Student: The target is ribosome-binding factor A from Pseudomonadota: MPQEYSRTERVADYLQQELAKLLLHSVRDPRAEFVNITAVDVSRDLRYAKVYYTKLGVEDAESAADVTRVLDRAAGFLRTEVAKGSSLRTVPKLTFKFDESVGRGRHMEDLLGKARASDARHADQDETDED

The starting design is an 86-residue minibinder: PSAVAQLRRFKALLEALGISERLRDFAQIAEDFLEHAQRQGRSEAELRRVAIQLIENFGAFARRKGEDTPEVVAVVESALATLRAQ

This is the structural model for those sequences.
């Protein structure tokens, strides 16, 4: 079974690994410490990547606002570093988002643990990460 | 056992399965992350939550790469069950 069926998925997986290494080893701003990348979504044209993250001790997007700003400011640096180690012709532009679904437990477990009909909003928004 | 010890065991079990270099690298980054957090004095409750996230991310990555063999899945699920039970 071919598992290399999507170029966007290959680029996303590569970015996830490379950015995780860079954030762990190469970024020294204390606000970007302990950032764990949970997913990367790459646009179909390979020009943009949305990088989802969590950070130790940060539980929601509001508390993460400073971290997101620091990561977005570092995006150009991070993109350049990825390009140095990459065979990719063009590395997507990076935007960071705090992953709210992870900080409150998994989406499915939260639904099962609280109520059976609690979440009527799971299909209302495009890529809503509001939980 | 500590969250770090459990993540080390998770990685050792995966390596015994002969996982790919990409999966091995992913697991090593996870271990380094959690060890760093431990050295910085984070609580065991926080380390446990982070370890769960790291192992969940590993499982998702393995699935996306088509490397989620039954053996890999079993190691992932066993480690998660242990950490979630405290």
């Amino acid at each position: 079974m071919p598992q290399e069926y999507s170029r966007t998925e290959r680029v996303a997986d590569y970015l996830q690994q490379e950015l995780a290494k860079l954030l762990l080893h190469s970024v020294r701003d204390p606000r970007a410490e302990f950032v764990n990348i949970t997913a990367v979504d790459v646009s179909r044209d390979l020009r943009y990547a949305k990088v989802y993250y969590t950070k130790l001790g940060v539980e929601d997007a509001e508390s993460a606002a400073d971290v997101t700003r620091v990561l977005d400011r570092a995006a150009g640096f991070l993109r350049t570093e990825v390009a140095k180690g990459s065979s990719l012709r063009t590395v997507p532009k990076l935007t960071f988002k705090f992953d709210e679904s992870v900080g409150r437990g998994r989406h499915m477990e939260d639904l099962l643990g609280k109520a059976r009909a609690s979440d009527a909003r799971h299909a209302d928004q495009d890529e809503t990460d509001e939980d | 056992p500590s969250a770090v010890a459990q993540l080390r065991r998770f990685k050792a079990l995966l390596e015994a399965l002969g996982i790919s270099e990409r999966l091995r690298d992913f697991a090593q980054i996870a271990e380094d992350f959690l060890e760093h957090a431990q050295r910085q004095g984070r609580s065991e409750a926080e380390l446990r939550r982070v370890a769960i996230q790291l192992i969940e991310n590993f499982g998702a990555f393995a699935r996306r790469k088509g490397e989620d063999t039954p053996e890999v899945v079993a190691v992932v699920e066993s480690a998660l069950a242990t950490l979630r039970a405290q």

What is the site like?

Tutor: It spans a helical face from Glu9 to Leu24, strands carrying Val35 to Ala39, Thr54 and Lys55, and loops that include Phe34, Leu56 and Asp99. Every structure and binding outcome here is computed, not measured.

Student: The starting binder has no reliable placement, so the contacts of its Phe26, in helix 2, are unknown. After F26D, does it bind more or less avidly?

Tutor: Less avidly, the prediction suggests. An aromatic ring gives way to a small acid, but the mutant's placement is also uncertain, so contacts cannot explain the loss.

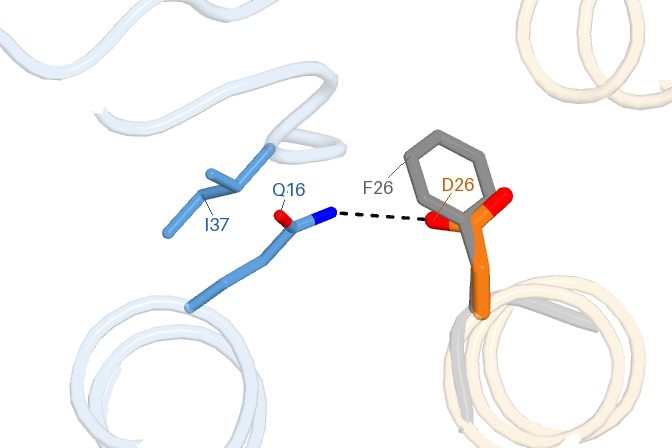
F26D near target Gln16 and Ile37, with the old binder overlaid on the new pose, the old side chain gray, the new orange and target residues blue. Throughout, dashed lines are the polar contacts of just the one model drawn; the discussion ignores those that don't recur across predictions.

Student: Does I29V+F33V, at two more helix 2 positions with unknown partners, make it bind better?

Tutor: No, it is predicted to bind worse. Both side chains shrink, and valine suits helices poorly, which may contribute.

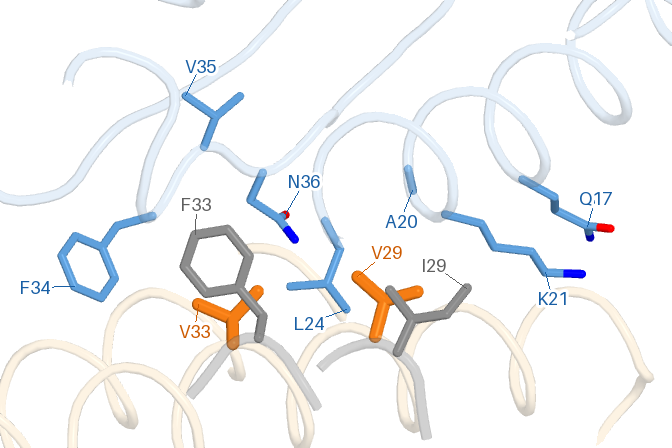
I29V+F33V with target Gln17, Ala20, Leu24, Phe34 and Asn36.

Student: Can you tell me whether N57Y, in helix 3, improves or worsens binding?

Tutor: It worsens predicted binding. A small amide becomes a bulky ring, but neither has contacts we can trust.

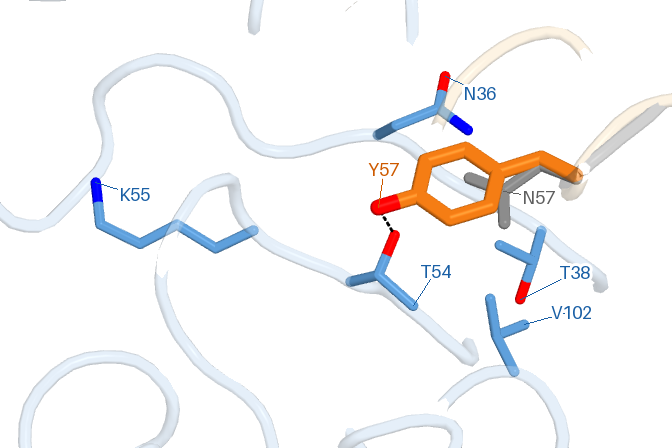
N57Y, overlaid on the new pose, near target Asn36, Thr38 and Thr54.

Student: Would F26R+R64S, adding a positive charge to helix 2 and removing one from helix 3, be a gain or a loss?

Tutor: Neither one, as modelled. The binder still has no settled position, and the parent stays.

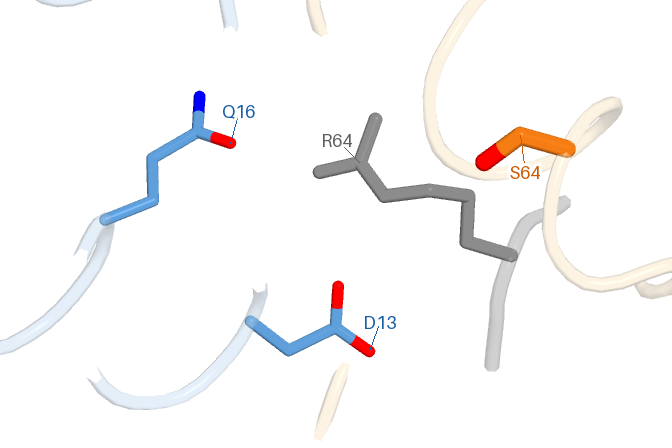
R64S near target Asp13 and Gln16.

Student: Does F33G+A37E, in helix 2, improve binding, or is it a liability?

Tutor: It's a predicted liability. Glycine may loosen the helix, but the placement is unresolved and the two effects cannot be separated.

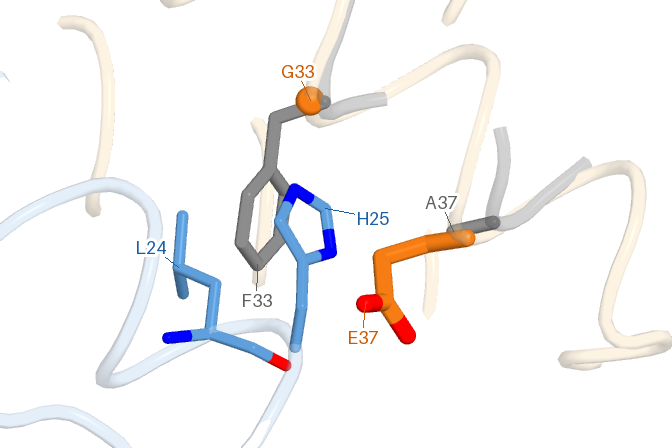
F33G+A37E, overlaid on the new pose, near target Leu24 and His25.

Student: Does R22S+F33L, in the same helix, make this a weaker binder?

Tutor: Yes, weaker by prediction. A charge and an aromatic ring go together, with no dependable pose to show which matters.

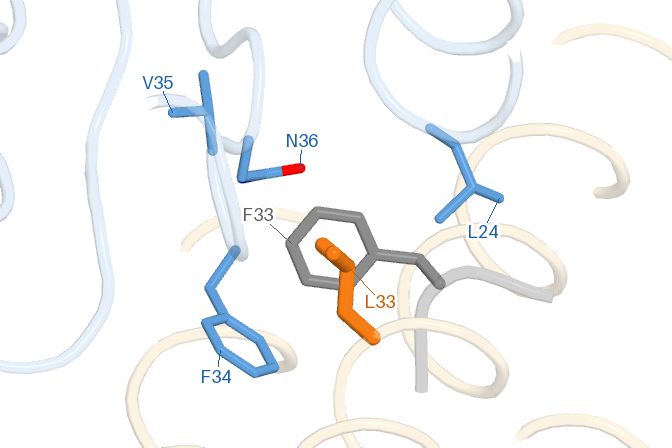
F33L near target Leu24, Phe34, Val35 and Asn36.

Student: After E46K, a charge reversal in helix 3, does it bind more or less avidly?

Tutor: Apparently neither; computed binding looks unchanged. Contacts remain uncertain, and the starting design is still the parent.

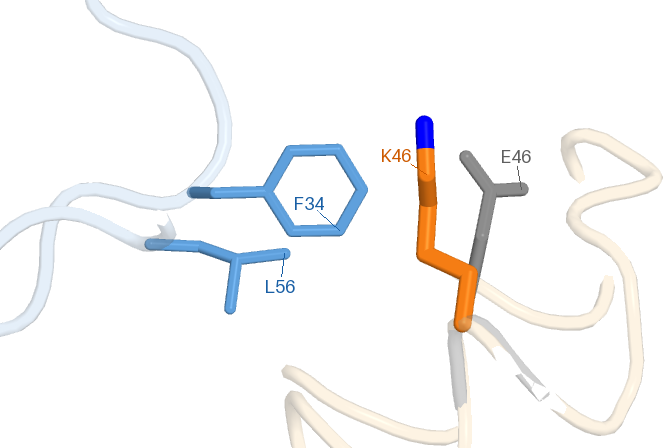
E46K, overlaid on the new pose, near target Phe34 and Leu56.

Student: I29Q+V50D makes two hydrophobic positions polar, in helices 2 and 3. Does it bind better?

Tutor: Yes, predicted binding goes up sharply, and this becomes the parent. A credible pose emerges: binder Gln29 hydrogen-bonds to target Asn36, and binder Asp50 rests against target Leu56. Polar groups may help define one orientation, though neither mutation can take the credit alone.

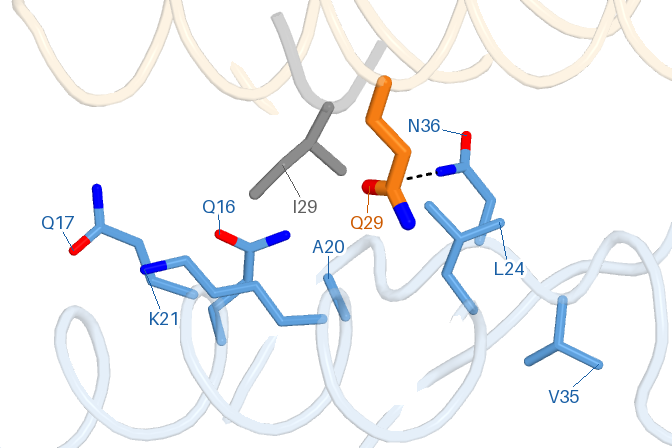
I29Q with target Gln16, Gln17, Ala20 and Asn36.

Student: Binder Ala30, in helix 2, has no consistent target contact. Can you tell me whether A30N improves or worsens binding?

Tutor: It improves modelled binding and is carried forward. Asn30 only grazes target Asn36. Elsewhere, binder Asp25 meets target Gln17 and binder Lys65 forms a salt bridge with target Glu9, while binder Phe26 leaves target Thr38. The benefit may therefore be indirect.

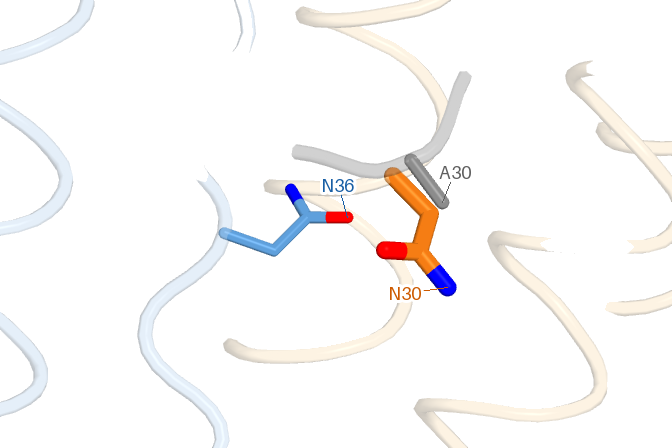
A30N beside target Asn36.

Student: In this parent, Gln29 hydrogen-bonds to target Gln16 and lies against Ala20, while binder Arg84, in helix 4, has no regular partner. Would Q29S+R84Y be a gain or a loss?

Tutor: A large predicted loss. Ser29 just brushes target Ala20, as Tyr84 does target Met108, although binder Leu54 picks up target Asn36. Serine is probably too short to reach Gln16, but the pair leaves the blame uncertain.

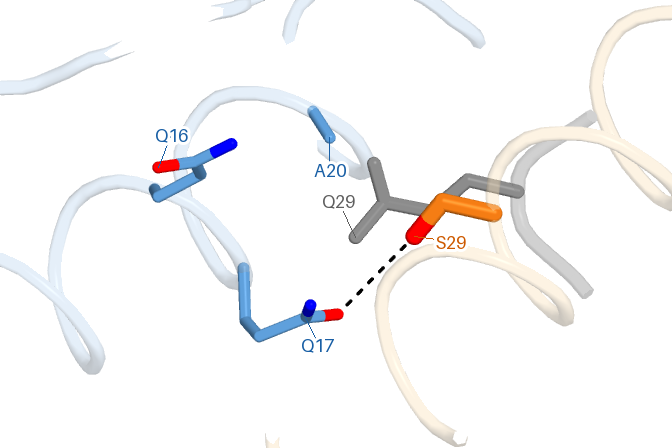
Q29S with target Gln16, Gln17 and Ala20.

Student: Binder Arg64, in helix 3, hydrogen-bonds to the target's Thr38 backbone and Ser101, touches Ala39 and forms a salt bridge with Asp99. Does R64E improve binding, or is it a liability?

Tutor: It's a severe liability in the prediction. The pose shifts, with Glu64 lying against target Ser101 and pairing with Arg104. Binder Phe26 and Gln29 find new contacts on the target strand, but binder Arg22 loses its salt bridges to target Glu9 and Asp13. Glutamate cannot donate arginine's hydrogen bonds, and target Asp99 probably repels it.

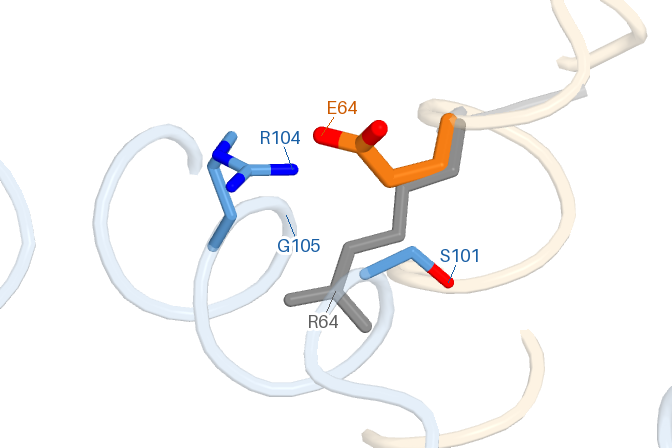
R64E, overlaid on the new pose, near target Ser101, Arg104 and Gly105.

Student: Binder Arg84 still has no regular partner. Does R84F make this a weaker binder?

Tutor: No, expected binding is about the same, and the parent stays. Phe84 finds no lasting contact either. The salt bridge from binder Lys65 to target Glu9 disappears, suggesting that it is dispensable.

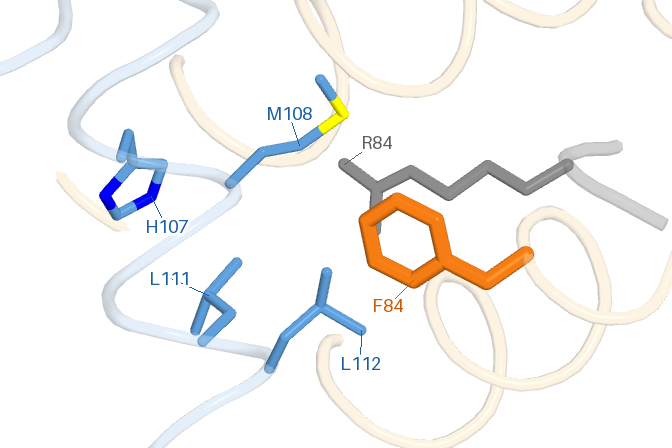
R84F with target His107, Met108, Leu111 and Leu112.

Student: Back to binder Gln29, which contacts target Gln16 and Ala20. After Q29K, is binding more or less avid?

Tutor: Far less avid, by prediction. Lys29 lies along target Gln17, Ala20 and Lys21 without the bond to Gln16. Binder Phe26 also loses Gln16, and at target Asn36, binder Phe33 drops away as Leu54 arrives. Since lysine has ample length, the amide seems to matter, and a positive charge beside target Lys21 may add to the cost.

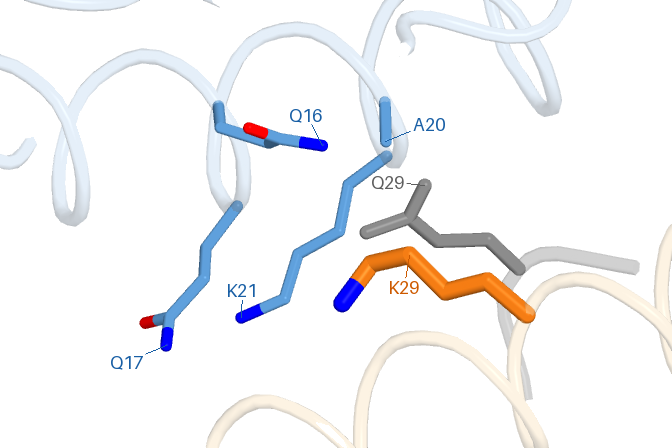
Q29K with target Gln16, Gln17, Ala20 and Lys21.

Student: In helix 3, binder Gln53 hydrogen-bonds to the target backbone at Lys55 and Gly57 and leans on Leu56, while binder Glu56 skims target Gly103 and Arg104. Does Q53S+E56Q bind better?

Tutor: No, it is predicted to bind much worse. Ser53 scarcely reaches target Leu56 and Arg106, and binder Gln29 loses its bond to target Gln16. Binder Gln56 gains hydrogen bonds to target Arg106 and Glu109, and binder Leu54 meets target Asn36. These apparently cannot replace the lost bonds, though neither mutation is tested alone.

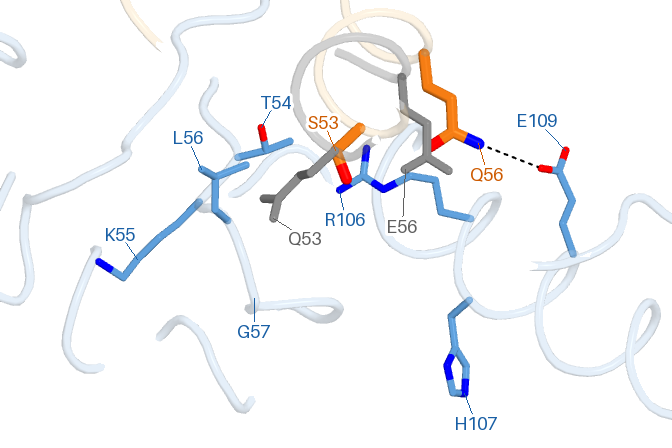
Q53S+E56Q with target Lys55, Leu56, Gly57, Arg106 and Glu109.

Student: In helix 2, binder Asp25 touches target Gln17, and binder Phe33 covers target Phe34, Val35, Asn36 and Leu56. Can you tell me whether D25N+F33L improves or worsens binding?

Tutor: It improves computed binding, giving a new parent. Asn25 adds a hydrogen bond to Gln17, and Leu33 keeps all the ring's partners except Val35. Target Asn36 gains a hydrogen bond from binder Asn30 and contact with Leu54, while binder Phe26 leaves target Gln16. The smaller leucine may let its neighbors settle closer. Yet F33L is also part of the earlier predicted loss with R22S, so any benefit may depend on context or belong to Asn25.

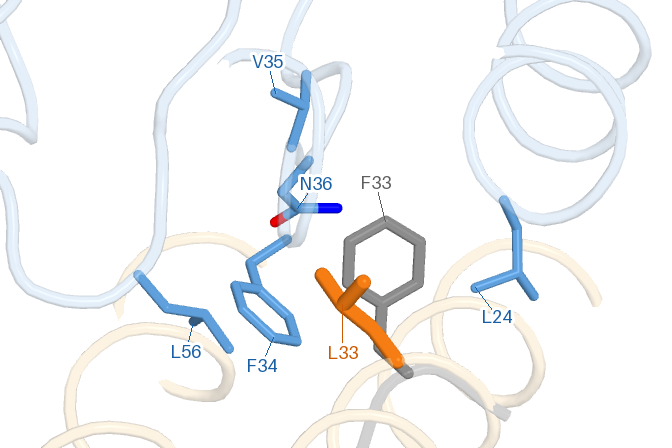
F33L with target Leu24, Phe34, Val35, Asn36 and Leu56.

Student: Would R84E, reversing the charge of the binder's unpartnered Arg84, be a gain or a loss?

Tutor: Neither one, as predicted, so it is not kept. Glu84 makes no stable contact either, which fits a position outside the interface.

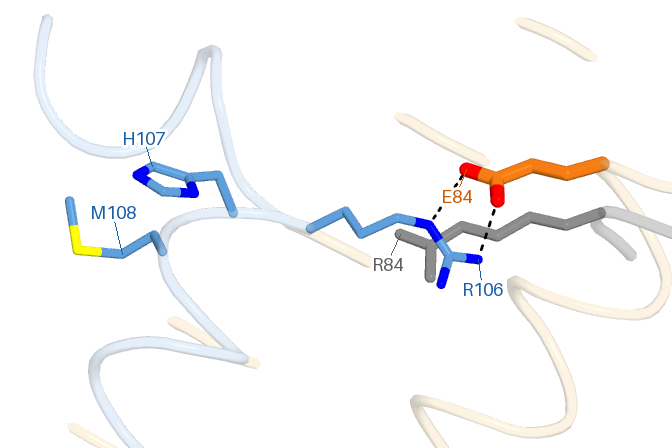
R84E with target Arg106, His107 and Met108.

Student: Which design comes out best overall?

Tutor: The one carrying D25N+I29Q+A30N+F33L+V50D, which has a confidently modelled interface and is predicted to bind far better than the start: PSAVAQLRRFKALLEALGISERLRNFAQQNEDLLEHAQRQGRSEAELRRDAIQLIENFGAFARRKGEDTPEVVAVVESALATLRAQ

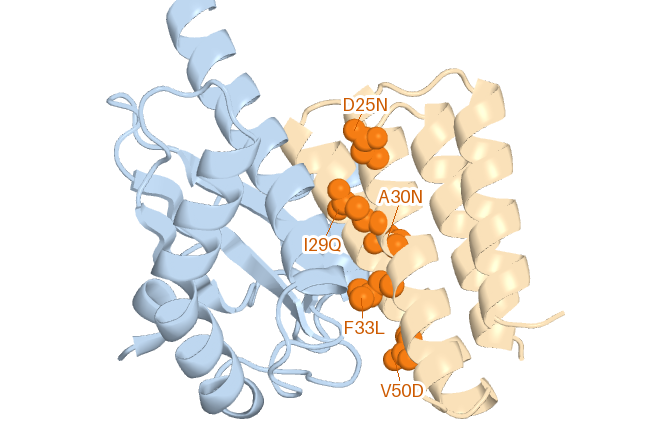
The final complex, with the target pale blue, the binder pale orange and side chains that differ from the start as orange spheres.

Student: So what does this target want from a binder?

Tutor: The predictions favor well-placed polar side chains on helices 2 and 3, around a hydrophobic patch. Single mutations give the clearest support for glutamine at binder position 29, facing target Gln16; asparagine at 30, beside target Asn36; and arginine at 64, reaching target Asp99 and the Thr38 backbone. Paired mutations suggest glutamine at 53 for the target backbone around Leu56, aspartate at 50 nearby, asparagine at 25 for target Gln17, and leucine at 33 against target Phe34 and Leu56.

In the final model, binder Arg22 and Lys65 also pair with target Glu9 and Asp13, binder Asn57 bonds to target Asn36 and Thr54, and binder His36, Ala37 and Gln40 gather around target Phe34, though their separate contributions in this pose are untested.

The predictions argue against lysine at binder position 29 or an acid at 64 and, less directly, against shortening Gln29 or Gln53 to serine. Changing position 84 alone appears to offer little.